A glutamine, flanked by an arginine and a lysine on a short helix, sits at the centre of this site on an XRE family transcriptional regulator from Bacilli. The structures described here, and the binding effects drawn from them, are computed rather than measured.

The target sequence is: MLRITLAAARVNVGMKQEEAAEALSAILGEKVTRQKVAYYEQHPDDTPIKFANAFSKIYNISRDNIFFNCESTLSYTIKNRREVS

The starting binder, a 94-residue helical miniprotein, is: SNALSSFSAEDIRQLIATGREIAELAKSGAFEGSPEGKELVDNTLDMLLDALGERNPEKVPRYLDILDEAEAEGEEKLEAAKIKIIEAAVADLQ

Backbone model:
């Protein structure tokens, strides 16, 4: 089964992190900062189920197609930080 | 082990020094009206929270919730909370 990172899913639908935070806020009915989006992209295994489901909805992609709970996702997050962009 | 941490001890020392400098500059008003300054604060905070997520992950949920609460109160409250959390994260990493 094809799986992508949270960051890749966001970029795929053309959202900036701020826009993703706004969309999450709307779906969840509570304020969600851009910092929280950035944190879950770097630490996907810390993502609560509530947020995993919300990400799936706003990115229009099955939760099964996003890496949340594996070590390979963590390694991918580390590589993205090294790009410094 | 071939599994490498993304933050070496040297990286942490550099982050601590940077976080302190950024917090001092922000509190002095150096970043008022500066999109570049806001970006620097945001990037520094992102890196500090990332490093905390690696070394002290139990502290991160409270900091993220504080940011959410501050944003609900407005952008000025959010920006102030970012500086306070930078300082707190620096202290936690020491």
């Amino acid at each position: 089964m094809l799986r992508i990172t949270l960051a890749a899913a966001r970029v795929n639908v053309g959202m900036k992190q701020e826009e993703a935070a706004e969309a999450l806020s709307a779906i969840l009915g509570e304020k969600v900062t851009r910092q929280k989006v950035a944190y879950y992209e770097q630490h996907p295994d810390d993502t609560p189920i509530k947020f995993a489901n919300a990400f799936s909805k706003i990115y229009n992609i099955s939760r099964d197609n996003i890496f949340f709970n594996c070590e390979s996702t963590l390694s991918y997050t580390i590589k993205n930080r090294r790009e410094v962009s | 082990s071939n599994a490498l941490s993304s933050f070496s001890a040297e990286d942490i020392r550099q982050l601590i020094a940077t976080g302190r400098e950024i917090a001092e500059l922000a509190k002095s008003g150096a970043f008022e009206g500066s999109p570049e300054g806001k970006e620097l604060v945001d990037n520094t905070l992102d890196m500090l929270l990332d490093a905390l997520g690696e070394r002290n992950p139990e502290k991160v949920p409270r900091y993220l919730d504080i940011l959410d609460e501050a944003e609900a109160e407005g952008e000025e409250k959010l920006e102030a909370a970012k500086i306070k959390i930078i300082e707190a994260a620096v202290a936690d990493l020491q």

That glutamine, target Q35, meets binder D42, L45 and L67, while its neighbours R34 and K36 pair with binder aspartates. Each round alters the current lead, at first the starting design, and is compared with it. Substitutions are discarded unless the variant takes the lead.

The first round makes L78H and K82S in binder helix 4, where the old side chains graze target T33 and Q35, respectively. The pair is predicted to be strongly deleterious. No reliable binding mode emerges, which such faint contacts do not explain, though a polar residue at 78 might disturb the binder's own packing.

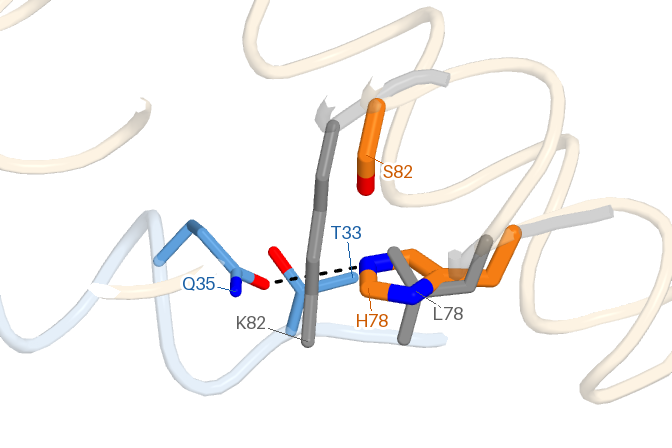
L78H and K82S near target T33 and Q35, with old side chains gray, new ones orange and target residues blue. In every panel, a dashed line is a polar contact in that particular model; the description keeps to bonds found in a majority of the models.

Round two combines P61H and E71D in helix 3. The proline has no stable target contact, and the glutamate lies against target K31 and T33. The result is predicted to be deleterious. The binder shifts, H61 hydrogen-bonds to target D46, and D71 forms a salt bridge with K31. These gains leave the decline unexplained.

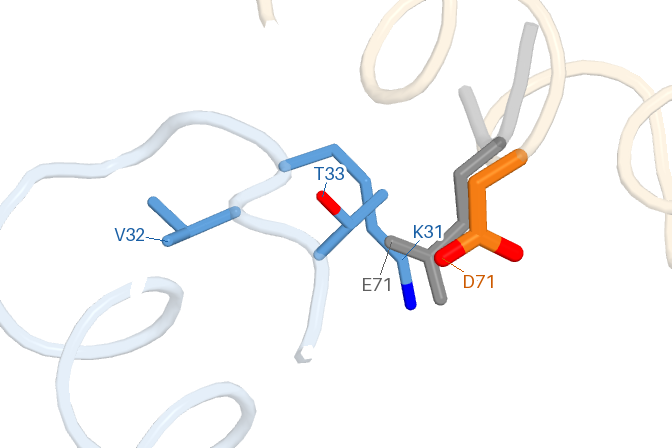
E71D beside target K31, V32 and T33.

Round three repeats P61H and E71D and adds S5A, at an N-terminal loop serine with no lasting target contact. This combination is predicted to be strongly deleterious, and the complex becomes uncertain. Only S5A separates it from round two, so the serine may matter indirectly in this background.

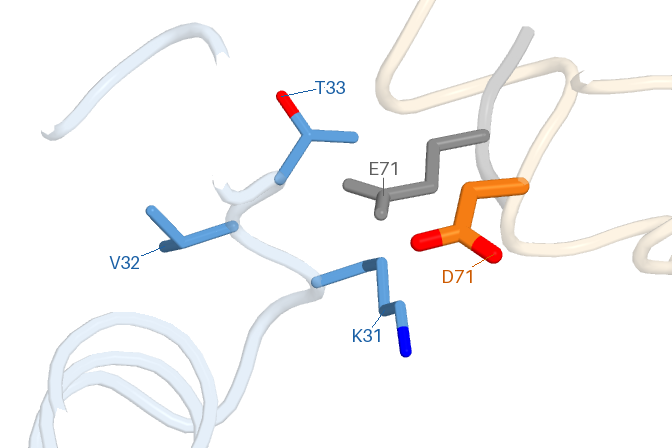
E71D with target K31, V32 and T33.

Next come L45Y in helix 2, and D68N and A72L in helix 3. L45 rests on target Q35 and A72 on K31, while D68 touches K31 and V32, hydrogen-bonds to T33 and pairs with K36. Together they are predicted to be strongly deleterious, with no dependable pose. Asparagine cannot supply the salt bridge, and the larger side chains may crowd the interface.

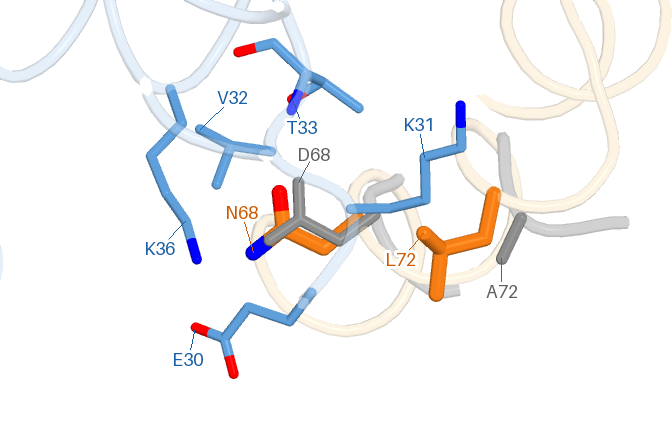
D68N and A72L, overlaid on the earlier pose, near target K31, V32, T33 and K36.

Round five pairs P61H, at the non-contacting proline, with D50S in helix 2, where the aspartate lies on target Q42 and hydrogen-bonds to H43. The variant is predicted to be strongly deleterious. Its placement is unresolved, so no contacts show why.

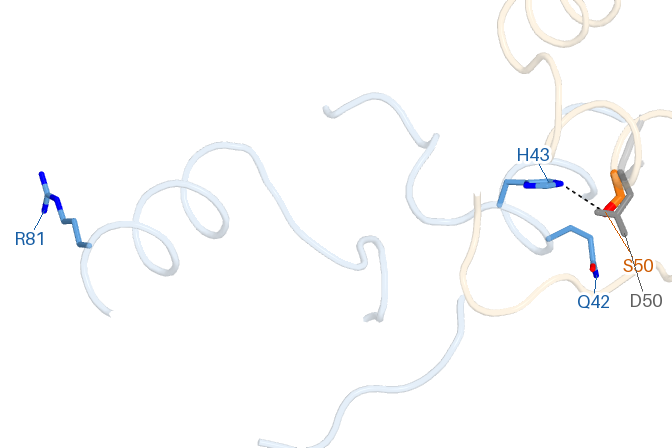
D50S near target Q42, H43 and R81.

In round six, D42Y replaces a helix 2 hydrogen-bond partner of target Q35, and V60I enlarges a helix 3 valine resting on target Y39. The effect is predicted to be strongly deleterious. No convincing complex forms, perhaps because one or both positions lack room.

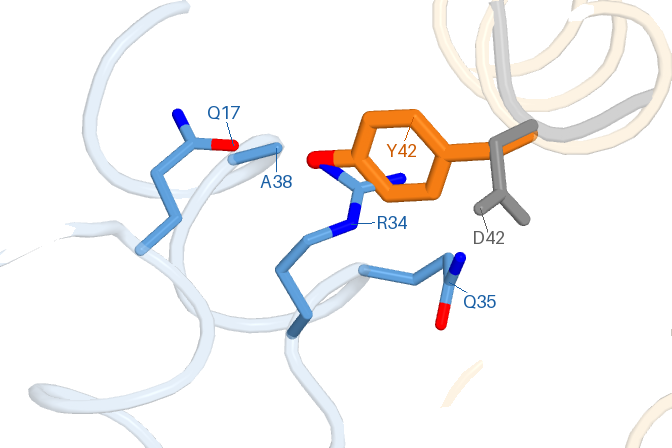
D42Y, overlaid on the earlier pose, near target R34, Q35 and A38.

Round seven brings S6A, L64M and K82R. The loop serine touches target I78, L64 of helix 3 lies across K36 and Y39, and K82 brushes Q35. Though chemically mild, the set is predicted to be strongly deleterious, leaving the pose undefined. Flexible methionine may fit less snugly than leucine, but its effect is not isolated.

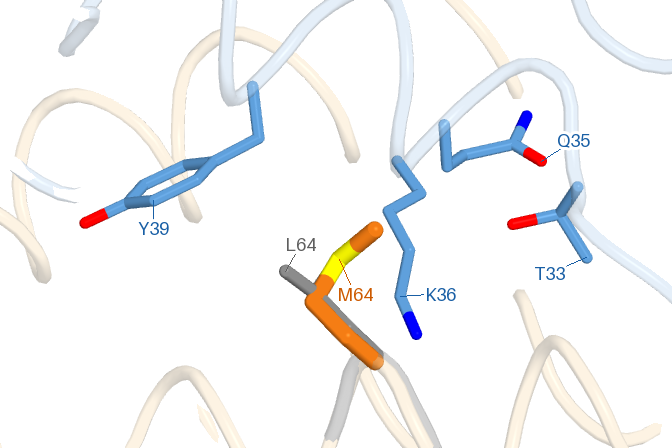
L64M, overlaid on the earlier pose, among target T33, Q35, K36 and Y39.

The substitutions of round eight are D46Y, at the helix 2 aspartate paired with target R34, and L67S, at a helix 3 leucine against Q35. They are predicted to be strongly deleterious and yield no credible arrangement. Losing the charge pair, the leucine's nonpolar surface or both could be responsible.

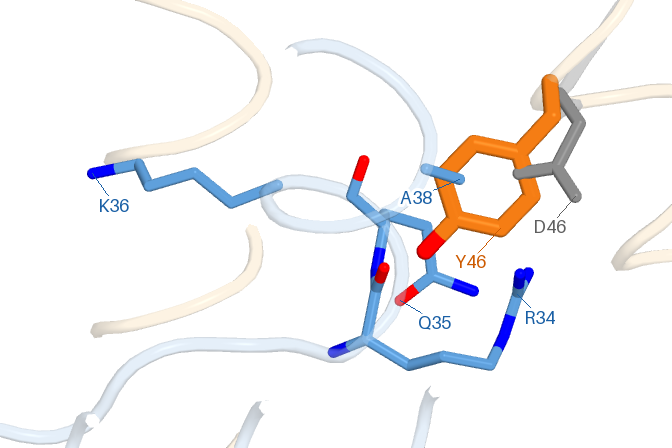
D46Y, overlaid on the earlier pose, near target R34, Q35, K36 and A38.

Round nine revisits the partner of R34 with D46L and adds G53S, at a helix 2 glycine skimming target Y39 and H43. This too is predicted to be strongly deleterious, without a settled pose. Both replacements of binder D46 remove its charge, suggesting that the salt bridge matters, although neither is made alone.

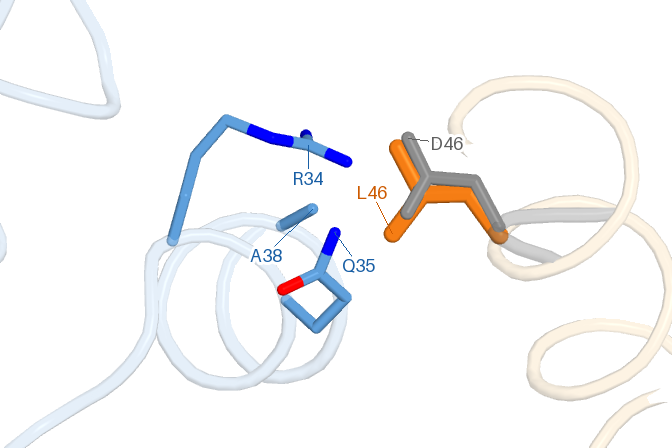
D46L, overlaid on the earlier pose, near target R34, Q35 and A38.

Round ten places N43Q, L49F and D50K along helix 2. Binder N43 has no regular contact, L49 grazes target Y39, and D50 engages Q42 and H43. The trio is predicted to be strongly deleterious. With no trustworthy complex, crowding by phenylalanine or the charge reversal can only be suspected.

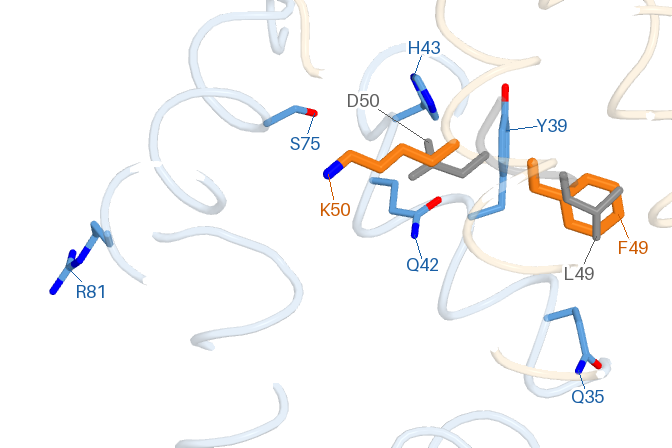
D50K and L49F near target Q35, Y39, Q42 and H43.

Round eleven joins D50S, at the aspartate facing target Q42 and H43, to L78F, at the leucine grazing T33. The pair is predicted to be strongly beneficial and becomes the current lead. S50 keeps the hydrogen bonds to H43, and F78 settles against T33. As the binder shifts, E71 gains a salt bridge to target K31 and D68 packs against T33 and K36, while D42 loses its hydrogen bond to Q35. The aromatic ring plausibly improves the seating, given how D50S fares in round five, but neither substitution is isolated.

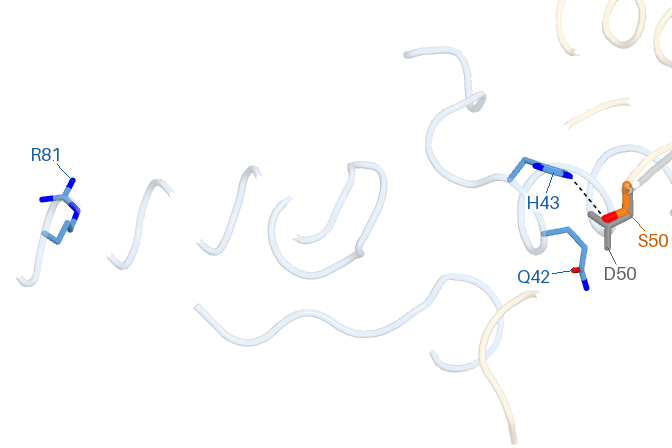
D50S beside target Q42, H43 and R81.

Round twelve introduces A3S, E54P and P61H. Neither A3, in the N-terminal loop, nor P61 holds a target contact, and E54 of helix 2 only brushes target H43. The set is predicted to be beneficial, and all three pass into the current lead. S3 stays free, P54 rests on H43, and H61 hydrogen-bonds to target D46 and packs against it and P48. Binder L64 also reaches Q35. Histidine's donor ring suits the acidic loop, yet its earlier showings suggest that any benefit depends on the accompanying residues.

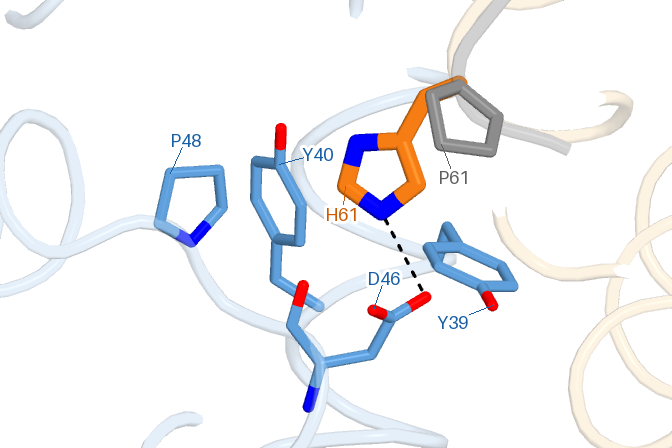
P61H among target Y39, Y40, D46 and P48.

In round thirteen, S50K alters the serine bonded to target H43, F78V the ring on T33, and A81Y a non-contacting helix 4 alanine. The outcome is predicted to be deleterious. K50 gains a hydrogen bond to target Q42 but keeps only the backbone one to H43, and neither V78 nor Y81 holds the target. Binder D68 loses its packing on T33, and H61 its packing on P48. Valine may be too small to support this seating.

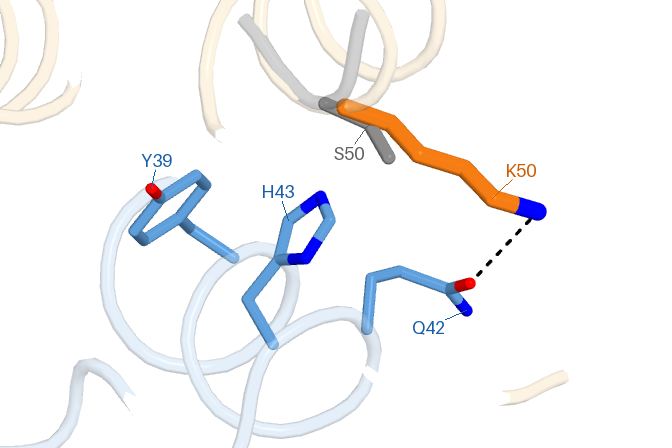
S50K near target Y39, Q42 and H43.

Round fourteen applies L64H, L67F and D68S to helix 3. L64 spans target Q35, K36 and Y39, L67 meets Q35, and D68 binds K36 and the K31 to T33 loop. The change is predicted to be strongly deleterious, and no clear binding mode survives. Giving up a nonpolar patch and a salt bridge together is a likely cause.

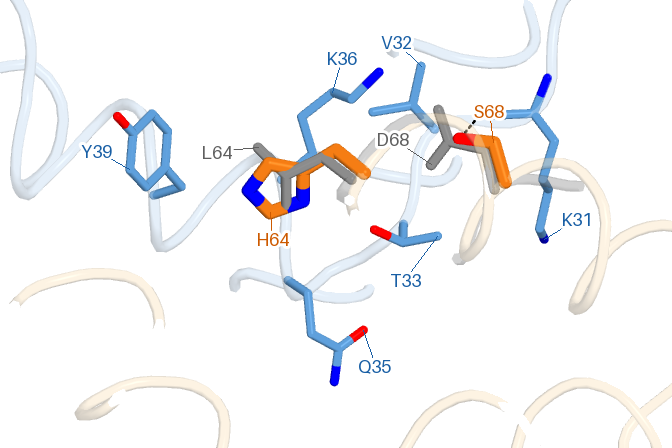
D68S and L64H near target K31, T33, Q35, K36 and Y39.

H61L and E71Y follow in round fifteen, replacing the histidine on target D46 and P48 and the glutamate on K31 and T33. They are predicted to be strongly deleterious, with the binder's position left in doubt. Leucine cannot hydrogen-bond through its side chain and tyrosine has no charge to offer K31, so either end of the helix may loosen.

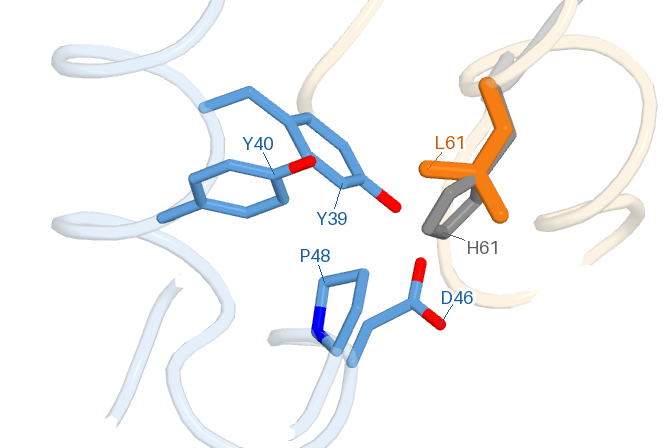
H61L, overlaid on the earlier pose, near target Y39, Y40, D46 and P48.

Round sixteen combines N2V, L67F and E71S. The loop asparagine skims target D45 and C70, L67 lies on Q35, and E71 pairs with K31 and touches T33. The variant is predicted to be deleterious. V2 makes no lasting contact and F67 still meets Q35, but S71 merely touches K31, and binder D68 loses packing on V32 and T33. A looser hold on this loop probably contributes.

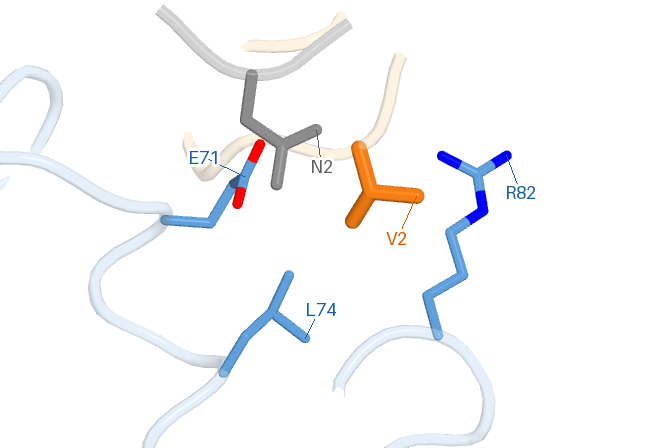
N2V, with the old binder overlaid on the new pose, near target E71, L74 and R82.

Round seventeen makes D42E, at an aspartate now only grazing target R34 and Q35, and E71R, at the partner of K31. The pair is predicted to be strongly deleterious and gives no reliable complex. Arginine would face a lysine, making repulsion a reasonable inference.

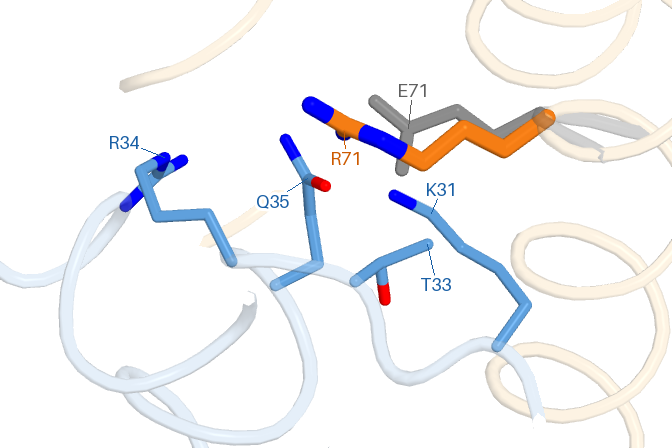
E71R, overlaid on the earlier pose, near target K31, T33, R34 and Q35.

The best design overall is that of round twelve, carrying A3S, D50S, E54P, P61H and L78F. Its modelled interface is confident, and it is predicted to bind far better than the start.

Its sequence is: SNSLSSFSAEDIRQLIATGREIAELAKSGAFEGSPEGKELVDNTLDMLLSALGPRNPEKVHRYLDILDEAEAEGEEKFEAAKIKIIEAAVADLQ

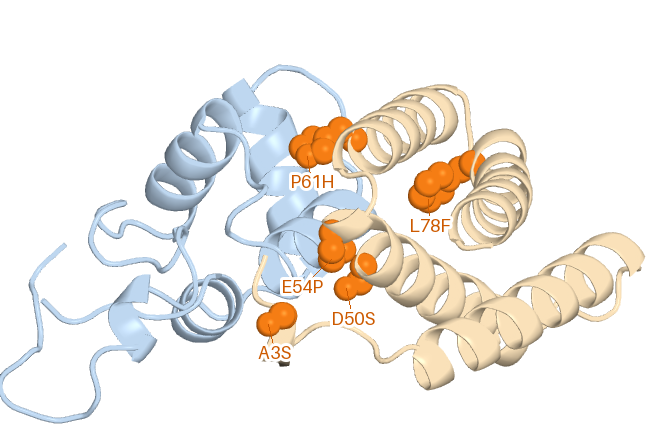
The final complex, with the target pale blue, the binder pale orange and side chains that differ from the start as orange spheres.

The predictions favor a binder that answers the target's positive charges with carboxylates: binder D46 for R34, D65 and D68 for K36, and E71 for K31, with D68 also hydrogen-bonding to T33. Alongside these, compact nonpolar residues at binder 60, 64, 67 and 72 cover target Y39, K36, Q35 and K31. At the edges, the favored combination is an aromatic ring at 78 against target T33, serine at 50 and proline at 54 against H43, and histidine at 61 against target D46 and P48.

The same predictions argue against removing the acids at binder 46, 68 or 71, placing lysine at 50, shrinking 78, or adding bulk around target Q35. Since substitutions always arrive in groups, these preferences are firmer as a pattern than for any single residue.